# Designing a minibinder for a Zymoseptoria tritici CFEM protein

The target is an extracellular membrane protein with a CFEM domain, from Zymoseptoria tritici.

Target sequence: MHLKNYLLVAAATVLGAVDARARVRCESALTPDATMRTVCWPNGGYTDLNDGKNCCIGDGHVGDFFKKCAAQKHGKIVGIQPNTCP

Starting binder sequence: SKEELEKYMKLIEEAIKEIEELLKYVKVPESRLAFFNSIVNNYREEKSKGDLSENLAQGALLGLIAFMQLVEAIERAQ

Folding the sequences together gives this model.
């Protein structure tokens, strides 16, 4: 079996671990940009291009998002939309 | 407050039981189960450490309600 075939199998395995993404939103005493940098991005989320206050995050990371949001001063989850991010 | 946290915890435990019962009969894609499991695992971990805050519990409950609605929607589509 050639190295190329091993790389294709490994890549397919990684891509096959597909997570749906949820749209989640944290509000806190931080600015929206600081909230994204602190709560969303470190947990593997990305900024929703249509509304920069929303985080698109893998379903398996939603709990981490909630924990980090609750740790912020006045941190509160204000939006949860399962299966709405690309 | 401690009283509000205990109310959230009771509701969360009830929601988990209801969802687990639904999951016995509704075929939910594994990728959607990650959403449920992420919330439950985080809730249980923080609860066991004594670190569960009212805000975290509120977020967990809202997430479980959203997931229950998703499961019910999947059931109706089947």
């Amino acid at each position: 079996m050639h190295l190329k075939n091993y790389l294709l199998v490994a890549a397919a395995t990684v891509l096959g671990a597909v997570d749906a993404r949820a749209r989640v939103r944290c509000e806190s005493a931080l600015t929206p940009d600081a909230t994204m940098r602190t709560v969303c991005w470190p947990n593997g989320g990305y900024t929703d291009l249509n509304d920069g206050k929303n985080c698109c995050i893998g379903d398996g990371h939603v709990g981490d998002f909630f924990k980090k949001c609750a740790a912020q001063k006045h941190g509160k989850i204000v939006g949860i939309q399962p299966n709405t991010c690309p | 407050s401690k009283e509000e946290l205990e109310k959230y915890m009771k509701l969360i435990e009830e929601a988990i039981k209801e969802i687990e019962e639904l999951l016995k009969y509704v075929k939910v894609p594994e990728s959607r189960l990650a959403f449920f499991n992420s919330i439950v695992n985080n809730y249980r971990e923080e609860k066991s450490k004594g670190d569960l805050s009212e805000n975290l519990a509120q977020g967990a409950l809202l997430g479980l309600i959203a997931f229950m609605q998703l499961v019910e929607a999947i059931e109706r589509a089947q």

All structures and binding changes described here are computed predictions, not experimental observations.

## The faces of helices 2 and 3

Step 1. The starting design is the first reference. Its Gln58, in helix 3, grazes the target's Lys76 and Ile77. What happens to predicted binding in the Q58R variant?

Result: It likely falls sharply, and no reliable binding pose emerges. Arginine near Lys76 might be repelled, but such light original contacts do not explain so large a loss.

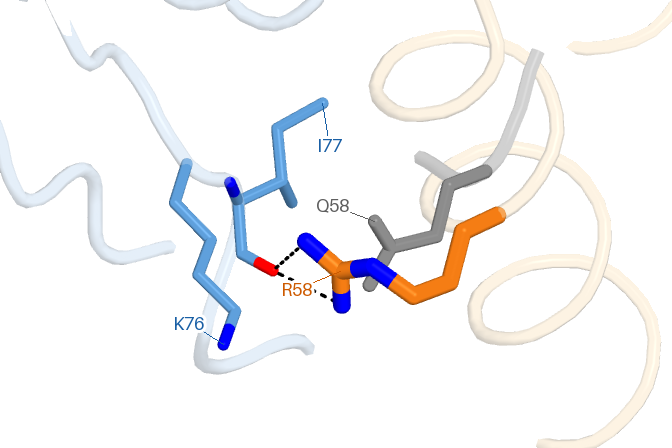
Q58R beside the target's Lys76 and Ile77, with the old side chain in gray, the new one in orange and target residues in blue. The close-ups each come from a single predicted structure, whose polar contacts are dashed; the discussion ignores those that don't recur across predictions.

Step 2. The binder's Leu56, in helix 3, rests against the target's Phe66 and Ala70. Is L56S a predicted gain, a loss or neutral for binding?

Result: A large loss, with no dependable pose. Small, polar serine probably cannot cover the hydrophobic patch that leucine does.

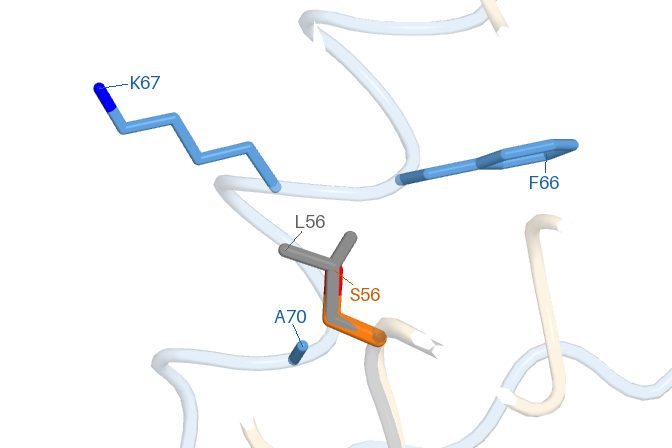
L56S, laid onto the reference pose, with the target's Phe66, Lys67 and Ala70.

Step 3. In binder helix 2, Ser38 hydrogen-bonds to the backbone of the target's Gly60, Val62 and Gly63, and Glu46 forms a salt bridge with the target's Lys67. In helix 3, Gly59 brushes the target's Phe66, Ile77 and Ile80. True or false: S38R, E46R and G59R together strengthen predicted binding.

Result: False; it gets much weaker, and the binder cannot be placed with confidence. Crowding and charge reversal are both plausible causes, but this step cannot separate them.

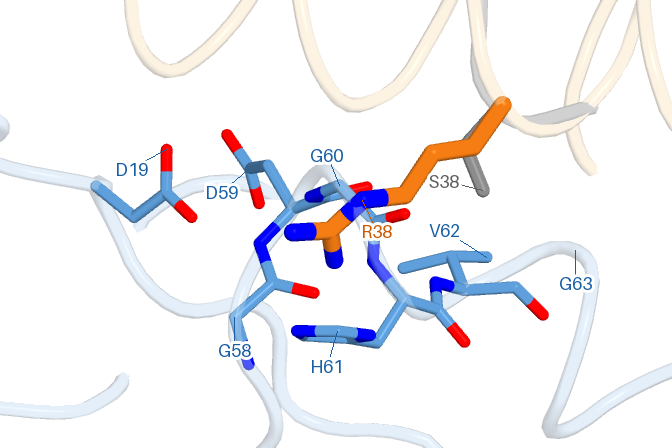
S38R, laid onto the reference pose, with the target's Asp19 and the stretch from Gly58 to Gly63.

## Outlying positions and the salt bridge

Step 4. The binder's Glu30, near the start of helix 2, makes no lasting contact with the target. What is E30P expected to do to binding?

Result: It likely goes up, and this variant becomes the reference. Pro30 makes no lasting contact either, so the interface offers no explanation. Proline often suits the first turn of a helix and may stiffen this one.

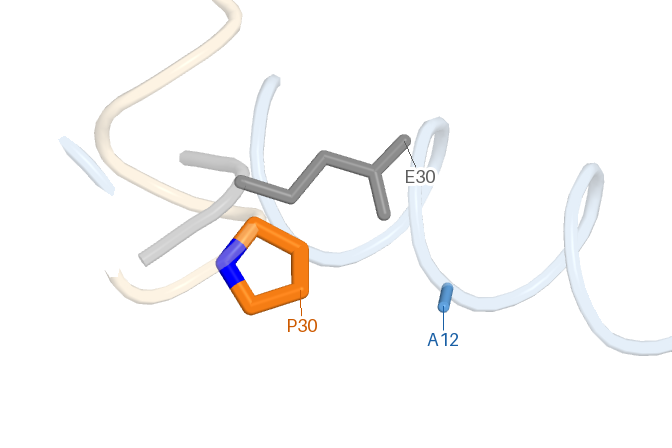
E30P with the target's Ala12.

Step 5. The binder's Tyr25, in helix 1, also lies off the interface. Would you label Y25R a predicted gain, a loss or neutral?

Result: Neutral, so the reference stands. Arg25 stays clear of the target too. Elsewhere, the binder's Gln58 settles against the target's Lys76, while its Arg32 loses a hydrogen bond to the target's Asn83.

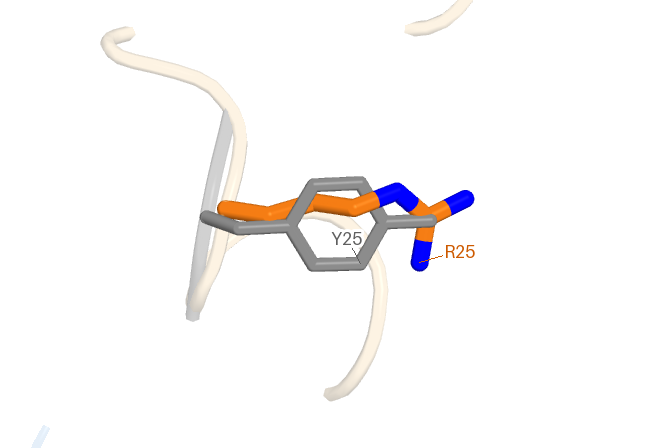
Y25R, with the old binder laid onto the new pose and no target residue close enough to draw.

Step 6. The binder's Glu46 both leans on the target's Lys67 and pairs with its charge. True or false: E46R alone strengthens predicted binding.

Result: False; it weakens greatly. The binder adopts a different pose, in which Arg46 merely skims the target's Arg37. Turning attraction to Lys67 into repulsion probably disfavors the original arrangement.

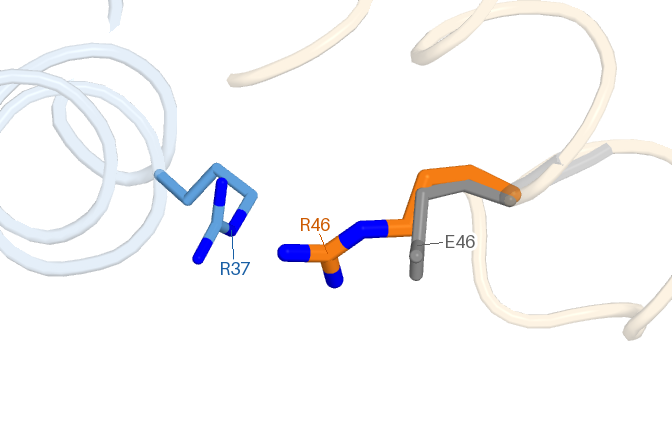
E46R, with the old binder laid onto the new pose, near the target's Arg37.

## Along helix 3

Step 7. In the reference, the binder's Leu56 contacts the target's Phe66, Lys67 and Ala70. What happens to modelled binding with L56F?

Result: It likely rises, and L56F joins E30P in the reference. Phe56 lies against Phe66 and Lys67, though no longer Ala70. The binder gains hydrogen bonds from Asn42 to the target's Lys67 and from Arg32 to the target's Pro82 backbone, and its Lys49 no longer sits close to Lys67. The aromatic ring may fit this hydrophobic surface better.

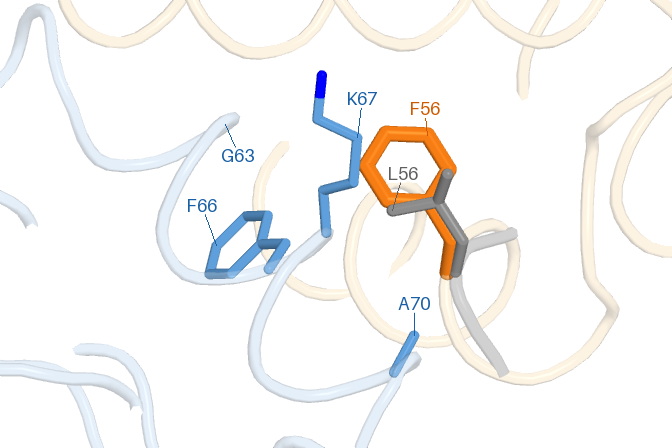
L56F with the target's Gly63, Phe66, Lys67 and Ala70.

Step 8. The binder's Leu62 lightly touches the target's Ile77 and Ile80. Is L62I a gain, a loss or neutral in the prediction?

Result: A large loss. Ile62 sits more firmly against Ile80, while the binder's Arg32 loses a hydrogen bond to the target's Arg21 backbone. These contacts hardly account for the drop; isoleucine's branch near the backbone may fit poorly in this helix.

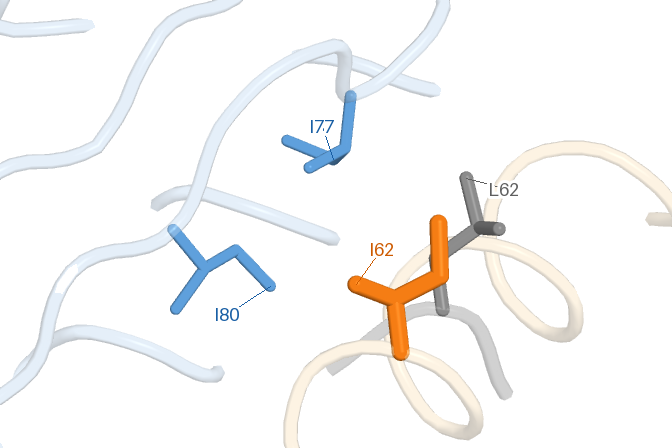
L62I with the target's Ile77 and Ile80.

Step 9. The binder's Tyr25 and Ile65 have no stable target contacts, while its Leu70 rests on the target's Pro82. True or false: Y25R, I65K and L70I together strengthen predicted binding.

Result: True, it improves, and all three substitutions enter the reference. Ile70 keeps the Pro82 contact, and Arg25 and Lys65 stay off the interface. The binder's Arg32 actually loses contacts with the target's Ala20, Arg21 and Asp59, so the gain has no clear structural cause. Y25R alone was neutral earlier, and neither other substitution is tested alone.

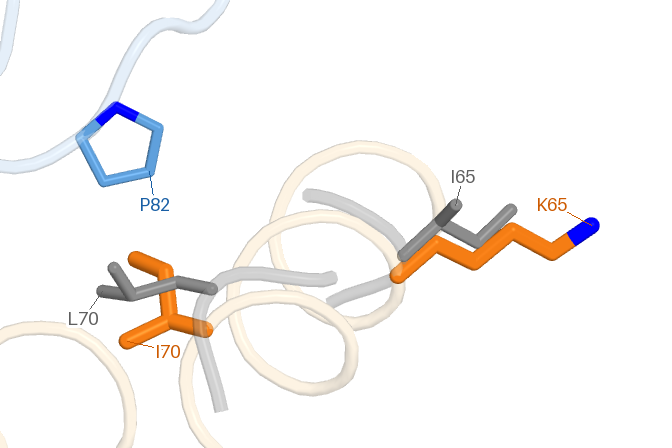
L70I and I65K with the target's Pro82.

Step 10. The binder's Phe56 covers the target's Phe66 and Lys67. What does F56Y do to predicted binding?

Result: It likely goes down. Tyr56 keeps both contacts, but the binder loses hydrogen bonds from Asn42 to the target's Lys67 and from Gln58 to the target's Ile77 backbone. Its Lys49 also approaches the like-charged Lys67 again. The added hydroxyl may nudge the helices out of position.

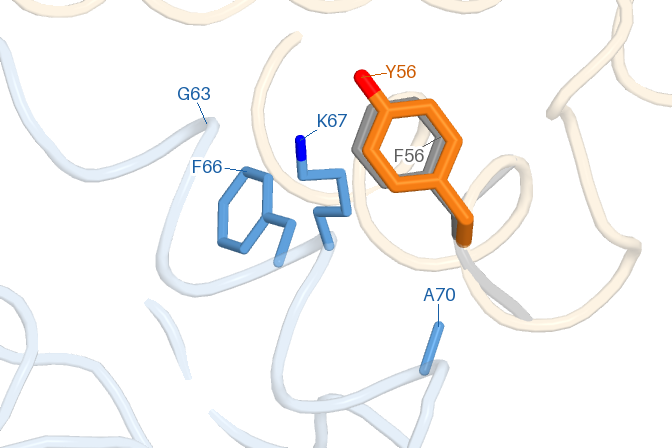
F56Y with the target's Gly63, Phe66, Lys67 and Ala70.

Step 11. The binder's Ala66 nestles against the target's Pro82. Would you call A66G a predicted gain, a loss or neutral?

Result: A large loss. Gly66 scarcely reaches Pro82, and the binder's Asn42 loses its hydrogen bond to the target's Asp64. Removing the methyl group probably leaves a gap and loosens the helix.

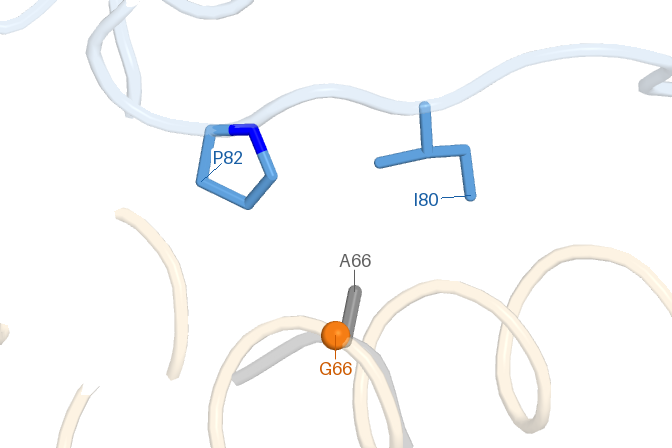
A66G with the target's Ile80 and Pro82.

## Along helix 2

Step 12. The binder's Glu46 still forms its salt bridge with the target's Lys67. True or false: E46K strengthens predicted binding.

Result: False; it becomes far weaker. Lys46 lies against Lys67 but cannot pair with its charge, and the bond from the binder's Asn42 to the target's Asp64 disappears. As with arginine, losing the negative charge is the likely problem.

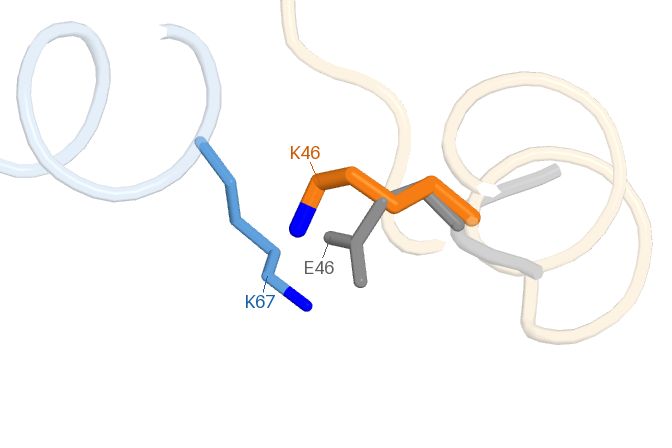
E46K with the target's Lys67.

Step 13. The binder's Ser38 sits against the target's Gly60 and bonds to the backbone of Gly60, Val62 and Gly63. What happens to computed binding with S38Y?

Result: It likely drops steeply. Tyr38 hydrogen-bonds to the target's Asp19 and contacts Asp59 and Gly60, but the backbone bonds vanish. The binder's Phe35 and Ile39 leave the target's Val62, and its Ala34 leaves Asp59. Despite new contacts elsewhere, the bulky ring seems to pry this region apart.

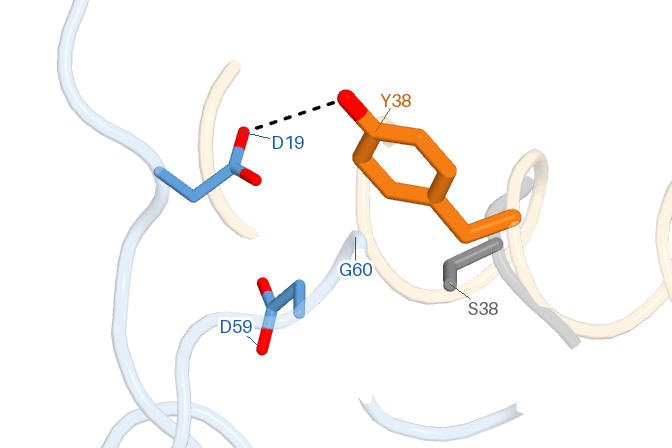
S38Y, with the old binder laid onto the new pose, beside the target's Asp19, Asp59 and Gly60.

Step 14. The binder's Arg32 touches the target's Asn83, and its Phe35 spans the target's Ala22, Asp59, Val62, Ile80 and Pro82. Its Ala60, in helix 3, grazes the target's Phe66. Is the combination of R32M, F35L and A60G a predicted gain, a loss or neutral?

Result: A loss. Leu35 no longer reaches Ala22 or Ile80, Met32 only brushes Asp59 and Asn83, and Gly60 still grazes Phe66. Reduced packing at position 35 is a plausible cause, though no substitution is isolated.

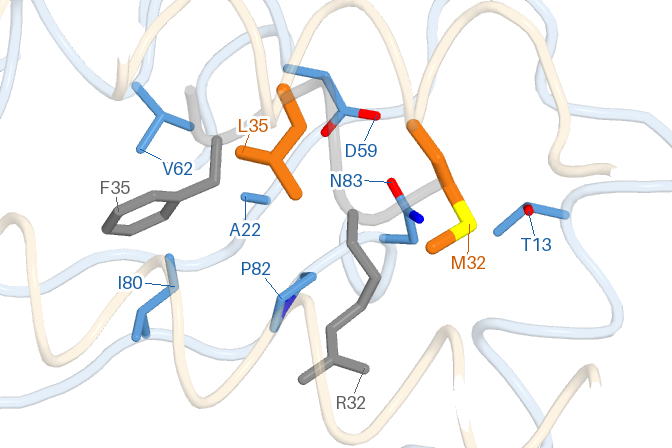
F35L and R32M with target residues including Ala22, Asp59, Val62, Ile80, Pro82 and Asn83.

Step 15. The binder's Ile39 presses on the target's Val62 and Phe66. True or false: I39M strengthens predicted binding.

Result: False; it weakens greatly. Met39 keeps both partners, but hydrogen bonds from the binder's Asn42 and Gln58 to the target's Asp64 and Ile77, respectively, are lost. The longer, more flexible chain may disturb the fit around it.

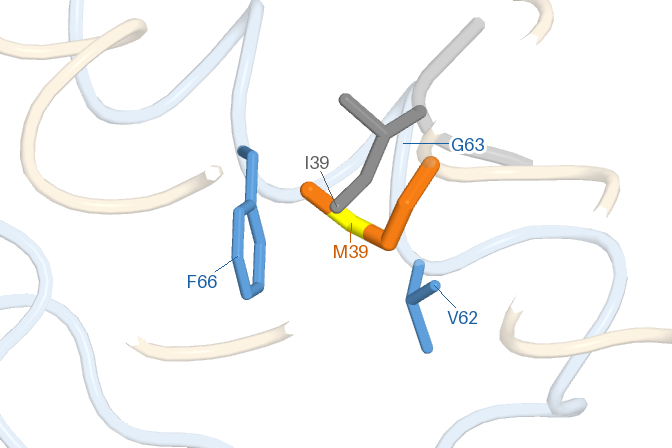
I39M with the target's Val62, Gly63 and Phe66.

Step 16. Beside Ile39, the binder's Asn42 contacts the target's Gly63 and hydrogen-bonds to Asp64 and Lys67. Its Gln58 rests on the target's Lys76 and bonds to the Ile77 backbone. What happens to predicted binding with I39L, N42S and Q58R together?

Result: It likely stays put, and the reference is unchanged. Leu39 retains the target's Val62 and Phe66, Ser42 touches Gly63 and Lys67 without the hydrogen bonds, and Arg58 keeps the backbone bond. Q58R, so costly in step 1, is tolerated here, suggesting that its effect depends on the surrounding sequence.

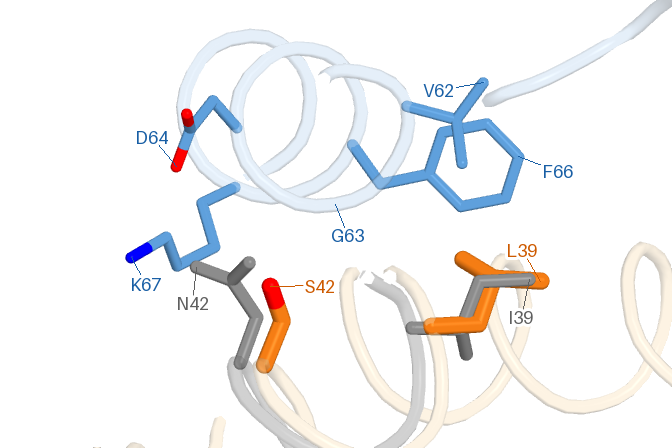
N42S and I39L with the target's Val62, Gly63, Asp64, Phe66 and Lys67.

Step 17. The binder's Asn42 bridges the target's Asp64 and Lys67. Would you label N42D a predicted gain, a loss or neutral?

Result: A large loss. Asp42 keeps the Gly63 contact and bonds to the Asp64 backbone, but loses Lys67 and brings a negative charge close to Asp64. Since neutral serine is tolerated in step 16, repulsion seems a likelier cause than missing hydrogen bonds.

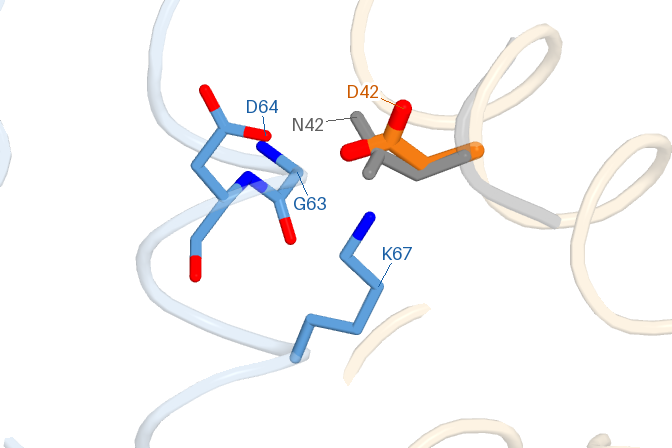
N42D with the target's Gly63, Asp64 and Lys67.

Step 18. The binder's Glu46 offers the target's Lys67 both a surface and an opposite charge. True or false: E46W strengthens predicted binding.

Result: False; it is much weaker. Trp46 lies against Lys67 without a salt bridge. Even an uncharged replacement fares badly, suggesting that the attraction itself matters.

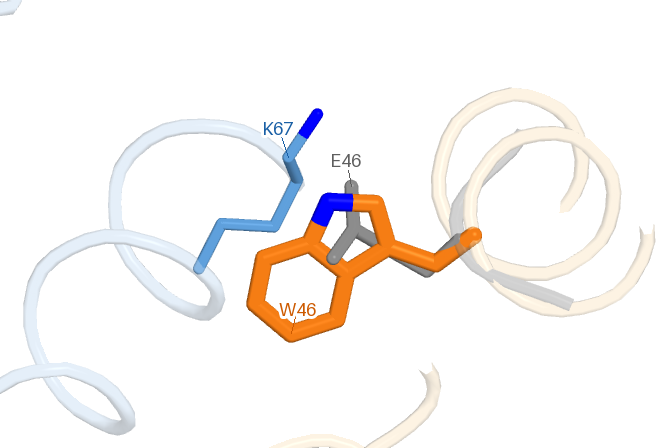
E46W with the target's Lys67.

## The whole interface

The best design is the reference from step 9, carrying Y25R, E30P, L56F, I65K and L70I. It is predicted to bind far better than the start, with a confidently modelled interface.

Final binder sequence: SKEELEKYMKLIEEAIKEIEELLKRVKVPPSRLAFFNSIVNNYREEKSKGDLSENFAQGALLGLKAFMQIVEAIERAQ

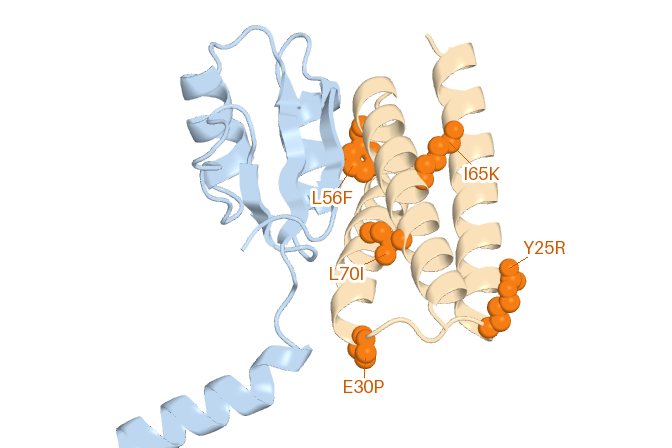
The final complex, with the target in pale blue, the binder in pale orange and side chains that differ from the start as orange spheres.

The predictions favor a binder whose helices 2 and 3 cover the target's hydrophobic Val62, Phe66, Ile80 and Pro82. On the binder, that means phenylalanine at 56 and probably at 35, isoleucine or perhaps leucine at 39, leucine at 62, and alanine at 66 alongside Ile70. Its polar anchors are a small serine at 38 for the target's backbone from Gly60 to Gly63, a neutral polar residue at 42 beside the target's Asp64, and glutamate at 46 for the target's Lys67. Away from the interface, proline is favored at binder position 30.

The predictions disfavor bulk at binder position 38, negative charge at 42, and positive or aromatic replacements at 46. They also warn against serine or tyrosine at 56, glycine at 66, and even the seemingly mild methionine at 39 or isoleucine at 62.